# Fitting a helical minibinder to an ADF-H domain

A surface of exposed aromatic and aliphatic side chains with charged groups around them poses two problems: covering the greasy parts closely, and leaving the polar parts with either water or a partner. The surface here belonged to an ADF-H domain-containing protein from Diptera, and the binder was a 63-residue helical minibinder. All structures and outcomes below were computed predictions, with no experimental check.

Target sequence: LNLVLEKNCYIIPVSHWFYQLQTMTEAQICDISPEAKEEISKFRFRRNASNTALILKIDREKQLVTVDELLDDVAVEDLQEQLPSHQPRYIIYSYKMVHDDSRISYPMCFIFYTPRDSQMELCMLYAKTRMALQREADLTRYYEIRELDDMTEDWLREKLR

Starting binder: MSEEERRRLQRLKRRAEELLERDPEKGEEMLAELMNAAYDSLRNGGSASEILDELESILDRYD

This is the structural model for those sequences.
């Protein structure tokens, strides 16, 4: 079998990739833990929460989306320090945005962090589970990011324009 | 997956392997395209059938 060269640090046989794809299309998406649902609900009903992040992860053994961290007073750049370099995460972020006309808003964003160094199987599981989780959070502002260094306030303000 | 969808996937696998053997450089290009398309479809809530439709469409361009 021919090896497939991946830019992100691994080579896999073609037959292995097709097996992973079959496995992922057959797998159920992860459920959302009661704790995660509760924290998402609290986030949704907060008023004018500024610079607050709910970081969620998949627990593969339990096949559940669970709470990784809940952070108050965290700037967009500070999220970089809270995220693993080799694993995906979901982030619900409430951003205090001061607009050019001095108006203030608190947009709430669903951010899917998928670092290039993540294992392929893990990336697929997070990808497959993403829509159900986003639907639970009831958020339409959806952004993807693959590089931690790109996660900046300027980046977020550009997406929110 | 249905049995029909499993058979479609196996046919895709055979087609991909045949291209890789015949033309390794084109085969690697095709595989990269398949991998990206599958990931994009999974991320956007694609069903098994929708994923297979996209991958078959990609393979057809390399025939």
């Amino acid at each position: 079998l021919n090896l497939v060269l991946e830019k992100n640090c691994y080579i896999i046989p073609v037959s292995h990739w097709f097996y992973q794809l079959q496995t992922m299309t057959e797998a159920q998406i992860c459920d959302i833990s009661p704790e995660a649902k509760e924290e998402i609900s609290k986030f949704r009903f907060r008023r004018n929460a500024s610079n607050t992040a709910l970081i969620l992860k998949i627990d593969r053994e339990k096949q559940l989306v669970t709470v990784d961290e809940l952070l108050d007073d965290v700037a967009v750049e500070d999220l970089q320090e809270q995220l693993p370099s080799h694993q995906p995460r979901y982030i619900i972020y409430s951003y205090k945005m001061v607009h050019d006309d001095s108006r203030i808003s608190y947009p709430m964003c669903f951010i899917f962090y998928t670092p290039r160094d993540s294992q392929m199987e893990l990336c697929m599981l997070y990808a497959k589970t993403r829509m159900a989780l986003q639907r639970e959070a009831d958020l339409t502002r959806y952004y993807e990011i693959r590089e931690l260094d790109d996660m900046t306030e300027d980046w977020l303000r550009e997406k929110l324009r | 997956m249905s049995e029909e969808e499993r058979r479609r996937l196996q046919r895709l696998k055979r087609r991909a392997e045949e291209l890789l053997e015949r033309d390794p450089e084109k085969g690697e290009e095709m595989l990269a395209e398949l991998m990206n398309a599958a990931y994009d479809s999974l991320r956007n809530g694609g069903s098994a059938s929708e994923i297979l439709d996209e991958l078959e469409s990609i393979l057809d361009r390399y025939d």

At the start, binder helix 1 lay along target S15, F18, Q22 and E26, while helix 2 ran from target V14 and W17 to A127 and R130. Each mutant was compared with the parent sequence, meaning the best design up to that point.

## 1. L9E, G45A

L9E with G45A sharply reduced predicted binding. Binder L9 had rested against target F18 and Q22, while loop residue G45 only grazed target M131. The mutant could not be placed reliably. A charge beside that aromatic ring may have been costly, though losing the flexible glycine could also have mattered.

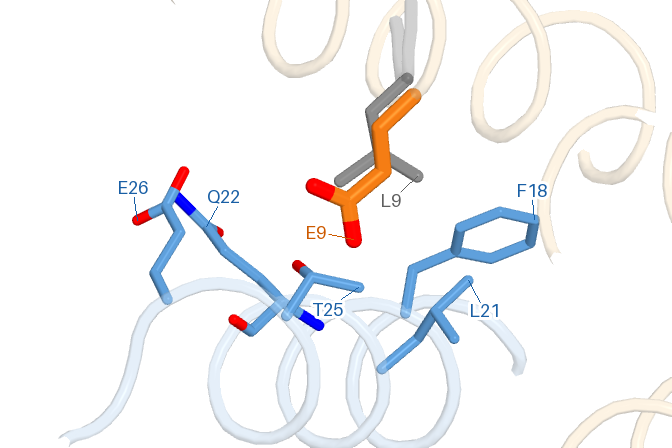
L9E near target F18, L21 and Q22, with the old side chain gray, the new one orange and target residues blue. Dashes in these pictures mark polar contacts in a single prediction; the text goes by what most predictions agree on, which may be fewer bonds.

## 2. L9F, K13E, Y39F

Together, L9F, K13E and Y39F improved predicted binding. In helix 1, F9 met target L21 and Q22 where leucine had met F18 and Q22, and E13 kept lysine's contacts with target S15 and F18. In helix 2, F39 retained target C123 and A127 and added F112 and T114, suggesting that a ring without a hydroxyl suited this largely nonpolar spot. Binder L12, L42 and I51 also gained contacts. No swap was isolated, and all three entered the parent sequence.

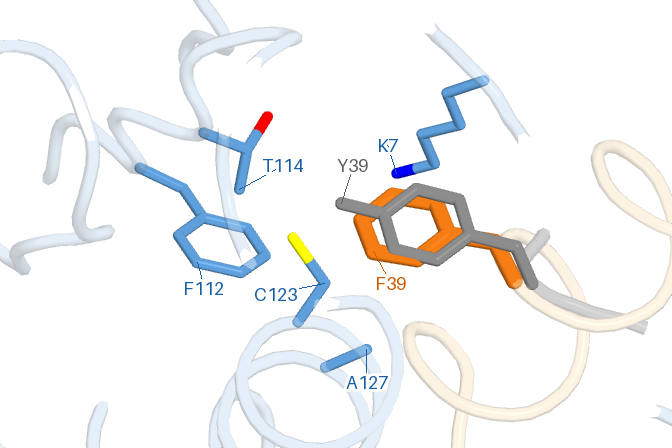
Y39F among target F112, T114, C123 and A127.

## 3. L34Y, L42N

With L34Y and L42N, predicted binding was greatly reduced. On helix 2, position 34 left target W17 for L21 and M24, hydrogen-bonding to T25. Binder position 42 traded target M24 and M124 for A127 and a hydrogen bond to K128. The binder shifted, and the new polar bonds apparently did not repay the disturbed hydrophobic fit.

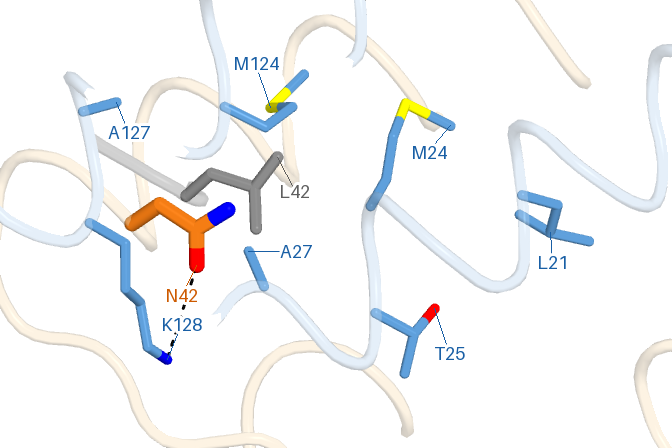
L42N with target M24, M124, A127 and K128.

## 4. F9A, F39A, G45I

Combining F9A, F39A and G45I reduced predicted binding severely, and no dependable complex emerged. The alanines removed the rings that had covered target L21 and Q22 on one side and the F112 region on the other. That was a plausible cause, but the bulky isoleucine in the binder's loop could have contributed.

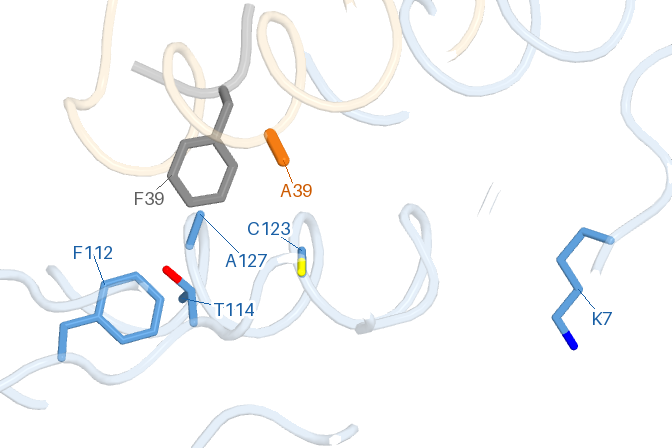
F39A beside target F112, T114, C123 and A127.

## 5. F9Q, E13Q

The swaps F9Q and E13Q reduced predicted binding. Binder Q13 still touched target S15 and F18. Binder Q9 gave up target L21 and Q22 for F18, including a hydrogen bond to its backbone, which was probably poor compensation for the lost ring.

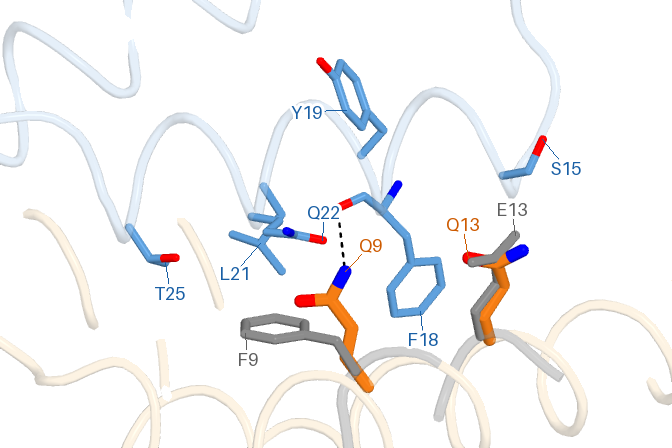
F9Q and E13Q along target S15, F18, L21 and Q22.

## 6. E13D, L34F

E13D plus L34F left predicted binding much reduced. The binder's shorter D13 kept target F18 but lost S15. Binder F34 still reached target W17, yet the binder moved and its A38 lost that tryptophan. The larger ring may have been hard to accommodate.

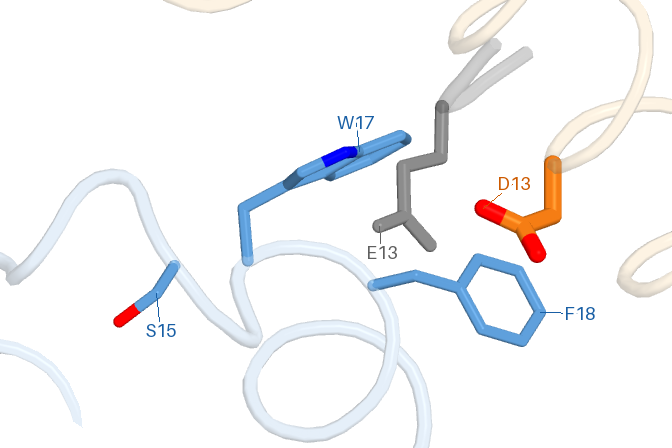
E13D near target S15, W17 and F18.

## 7. F9I, L34E, I51T

For F9I, L34E and I51T, predicted binding was heavily reduced, and the binder's placement was uncertain. Glutamate put a charge where leucine had covered target W17, a likely penalty. The other swaps trimmed hydrophobic side chains that had met target L21 and Q22 and, from helix 3, target T25.

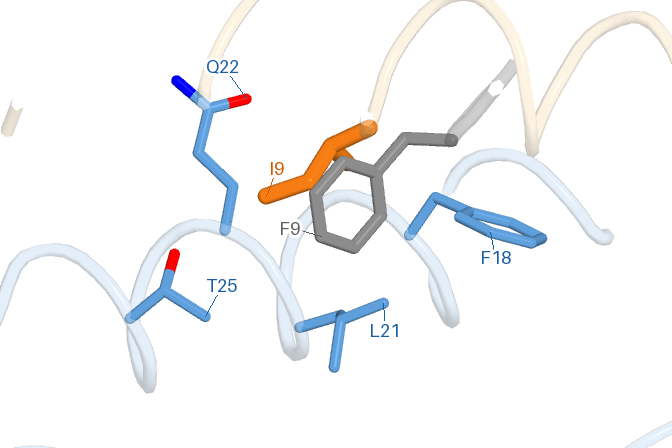
F9I beside target F18, L21, Q22 and T25.

## 8. F9T, F39K

F9T and F39K brought a large reduction in predicted binding, with no trustworthy bound arrangement. The rings facing target L21 and F112 had both given way to polar side chains, and lysine would presumably be expensive to bury beside target C123 and A127.

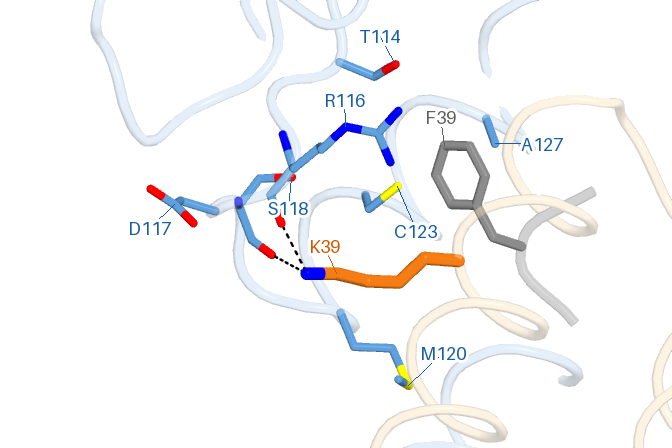
F39K with target T114, M120, C123 and A127.

## 9. F9W, F39A, I51L

The mutant carrying F9W, F39A and I51L showed strongly reduced predicted binding. It had no reliable structure from which to read contacts. Again the ring against target F112 and C123 was gone, but crowding by tryptophan near target Q22, or the reshaped side chain near target T25, could not be excluded.

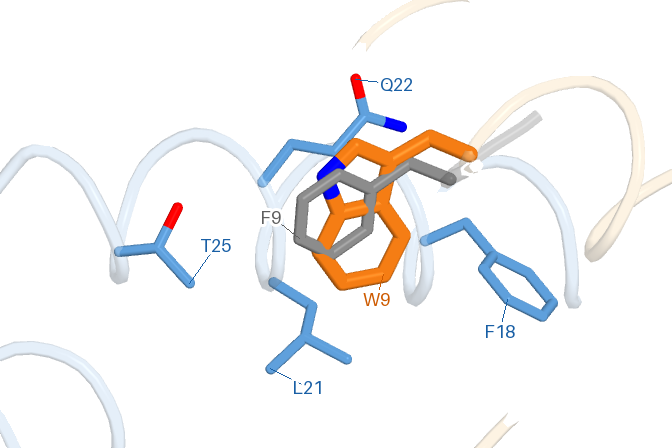
F9W near target F18, L21, Q22 and T25.

## 10. L12F, N44V

After L12F and N44V, predicted binding was drastically reduced and the docking was unresolved. Valine's side chain could not replace the hydrogen bond from binder N44 to target R130, and phenylalanine added bulk where binder L12 had touched target F18. Either might have been responsible.

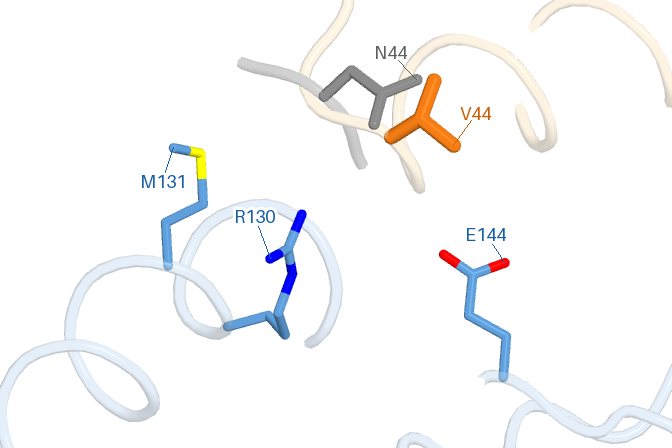
N44V beside target R130, M131 and E144.

## 11. L20V, L31M

Pairing L20V with L31M improved predicted binding. Binder V20 kept target V14 and added L1. Binder M31 also kept target V14, exchanging L5 for L3 and W17, perhaps because flexible methionine could follow the surface more closely. On helix 3, L55 gained target W17, although binder L42 and I51 lost target M24 and T25, respectively. Both swaps were carried forward.

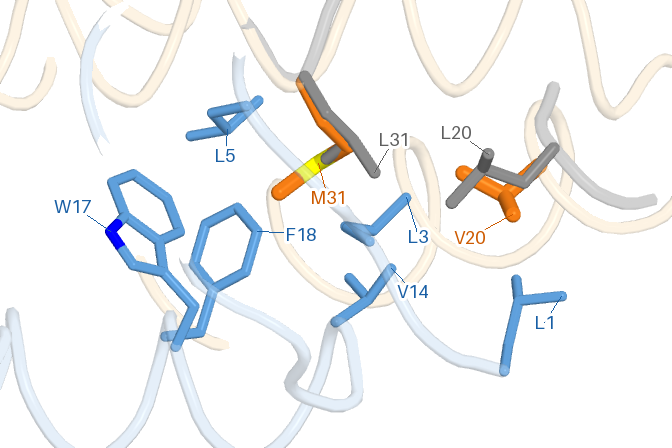
L31M and L20V among target L1, L3, L5, V14 and W17.

## 12. L34V, L42K

L34V with L42K reduced predicted binding by a wide margin, leaving no credible placement. The binder's leucines had covered target W17 and M124. Valine is shorter and less comfortable in a helix, while lysine brings a charge, so both contacts may have suffered.

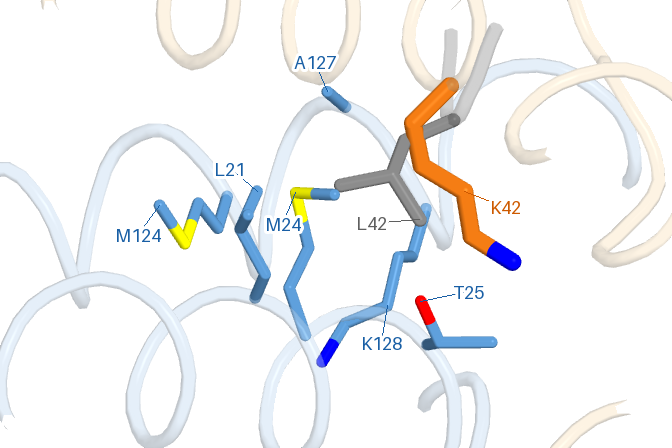
L42K near target M24, M124 and K128.

## 13. E13N, N36A

E13N and N36A left predicted binding essentially unchanged. Binder N13 preserved the contacts with target S15 and F18, suggesting that a negative charge was unnecessary there. Binder position 36 had no lasting contact in either form. The parent sequence was kept.

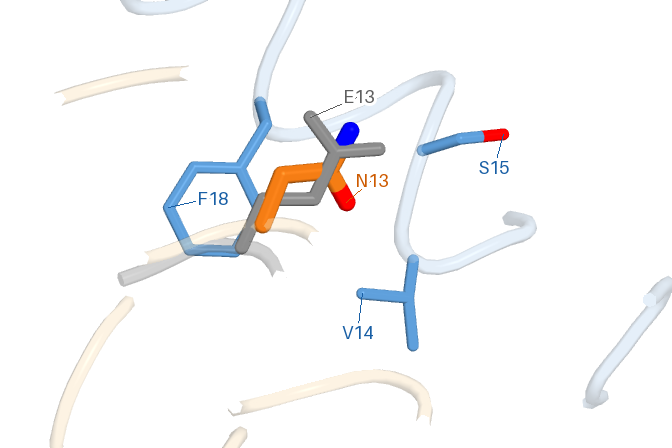
E13N with target V14, S15 and F18.

## 14. E3A, A32G

With E3A and A32G, predicted binding stayed about the same. Neither binder position engaged the target consistently before or after, which fitted the neutral result. Neither swap was retained.

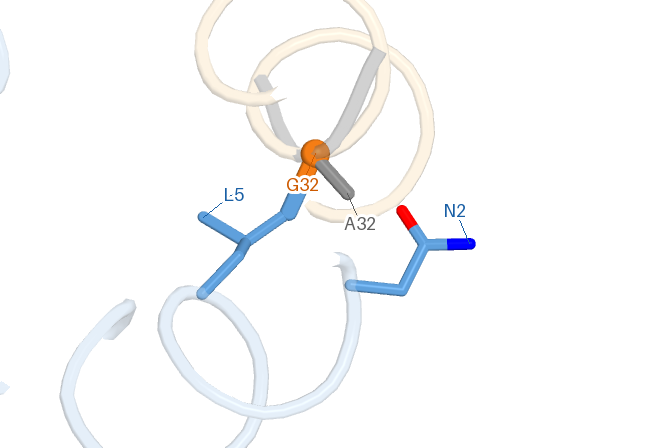
A32G near target N2 and L5.

## 15. E3A, L12A, N36A

The alanine swaps E3A, L12A and N36A made no appreciable difference to predicted binding. Binder A12 still touched target F18, so leucine's length seemed dispensable, and the other two sites stayed off the interface. Binder L42 regained target M24 while binder L55 lost target W17. The parent sequence stood.

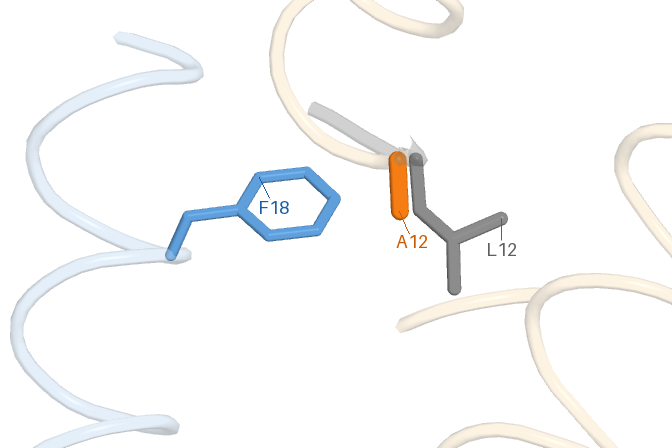
L12A beside target F18.

## 16. E21R, R43S

On introducing E21R and R43S, predicted binding improved. Binder R43 had touched target F112 and formed a salt bridge with E144. Serine lost both but kept the backbone hydrogen bond to target R130, made a further hydrogen bond to it and settled against A127. This compact fit may have outweighed the ion pair. However, binder position 21 also lost its faint contact with target L1, and binder L42 recovered target M24, so the credit could not be assigned. Both swaps joined the parent sequence.

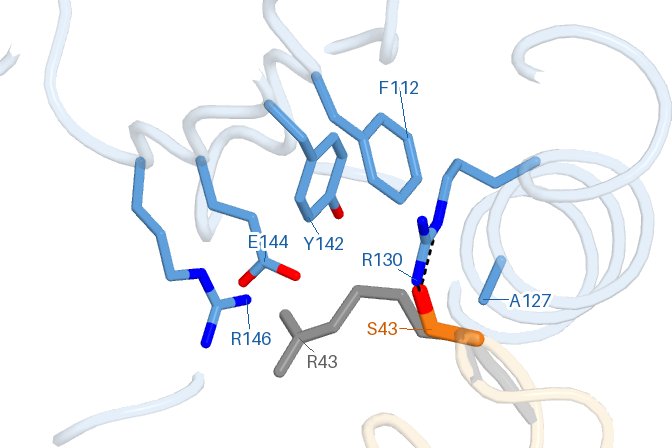
R43S among target F112, A127, R130 and E144.

## 17. E17R, L42H

E17R together with L42H reduced predicted binding. Binder position 17 touched target V14 with either charge. Binder H42 kept target M124 and K128 but exchanged M24 for a hydrogen bond to T25, and binder L55 lost target W17. A polar group again seemed a poor substitute for leucine between the target's methionines.

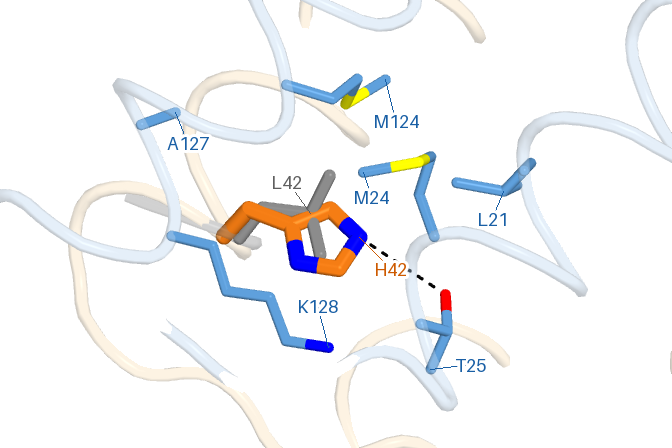
L42H with target M24, T25, M124 and K128.

## 18. M31I, L34F

In the M31I and L34F mutant, predicted binding was greatly reduced. Binder I31 held target V14 but lost L3 and W17, while binder F34 met target F18 instead of W17. Both swaps were hydrophobic, so shape around the tryptophan probably mattered as well as greasiness.

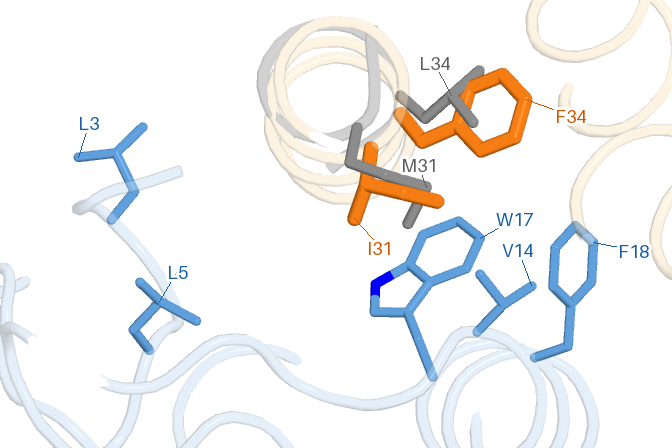
M31I and L34F near target L3, V14, W17 and F18.

## 19. A38E, L42A

A38E and L42A reduced predicted binding steeply, and no convincing complex formed. The binder's small A38 had sat against target W17 and L21, where glutamate was probably too large and polar. Alanine at binder position 42 also removed most of the side chain that had spanned target M24, M124 and K128.

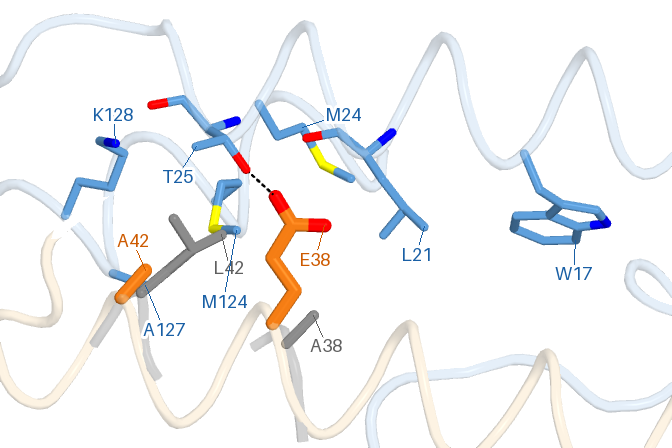
A38E and L42A among target W17, L21, M24 and M124.

## What this target wants from a binder

Mutant 16 was the best design, carrying L9F, K13E, L20V, E21R, L31M, Y39F and R43S. Its predicted binding was greatly improved over the start, and its interface was modelled with confidence.

Final binder: MSEEERRRFQRLERRAEELVRRDPEKGEEMMAELMNAAFDSLSNGGSASEILDELESILDRYD

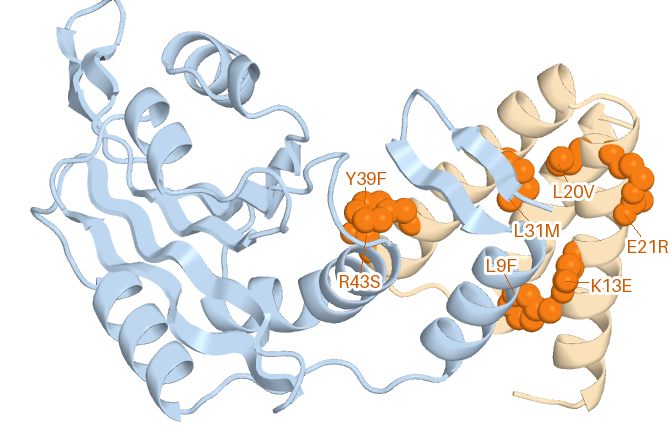
The final complex, with the target pale blue, the binder pale orange and side chains that differ from the start as orange spheres.

The predictions favor a closely fitted hydrophobic face on binder helix 2: M31, L34, M35 and a small A38 around target W17, phenylalanine at 39 against target F112 and C123, and leucine at 42 between target M24 and M124. On helix 1, they favor phenylalanine at 9 against target L21 and Q22, while positions 12 and 13 tolerate alanine and asparagine, respectively, beside target F18. At the polar rim, the favored design has S43 and N44 hydrogen-bonding to target R130, and its R6 paired with target E26.

They argue against small or polar side chains at binder positions 9, 39 and 42, charge at 34 or 38, and resizing L34. Since swaps always came in groups, these preferences are inferences, but new hydrogen bonds repeatedly failed to make up for lost hydrophobic contacts in the modelled interface.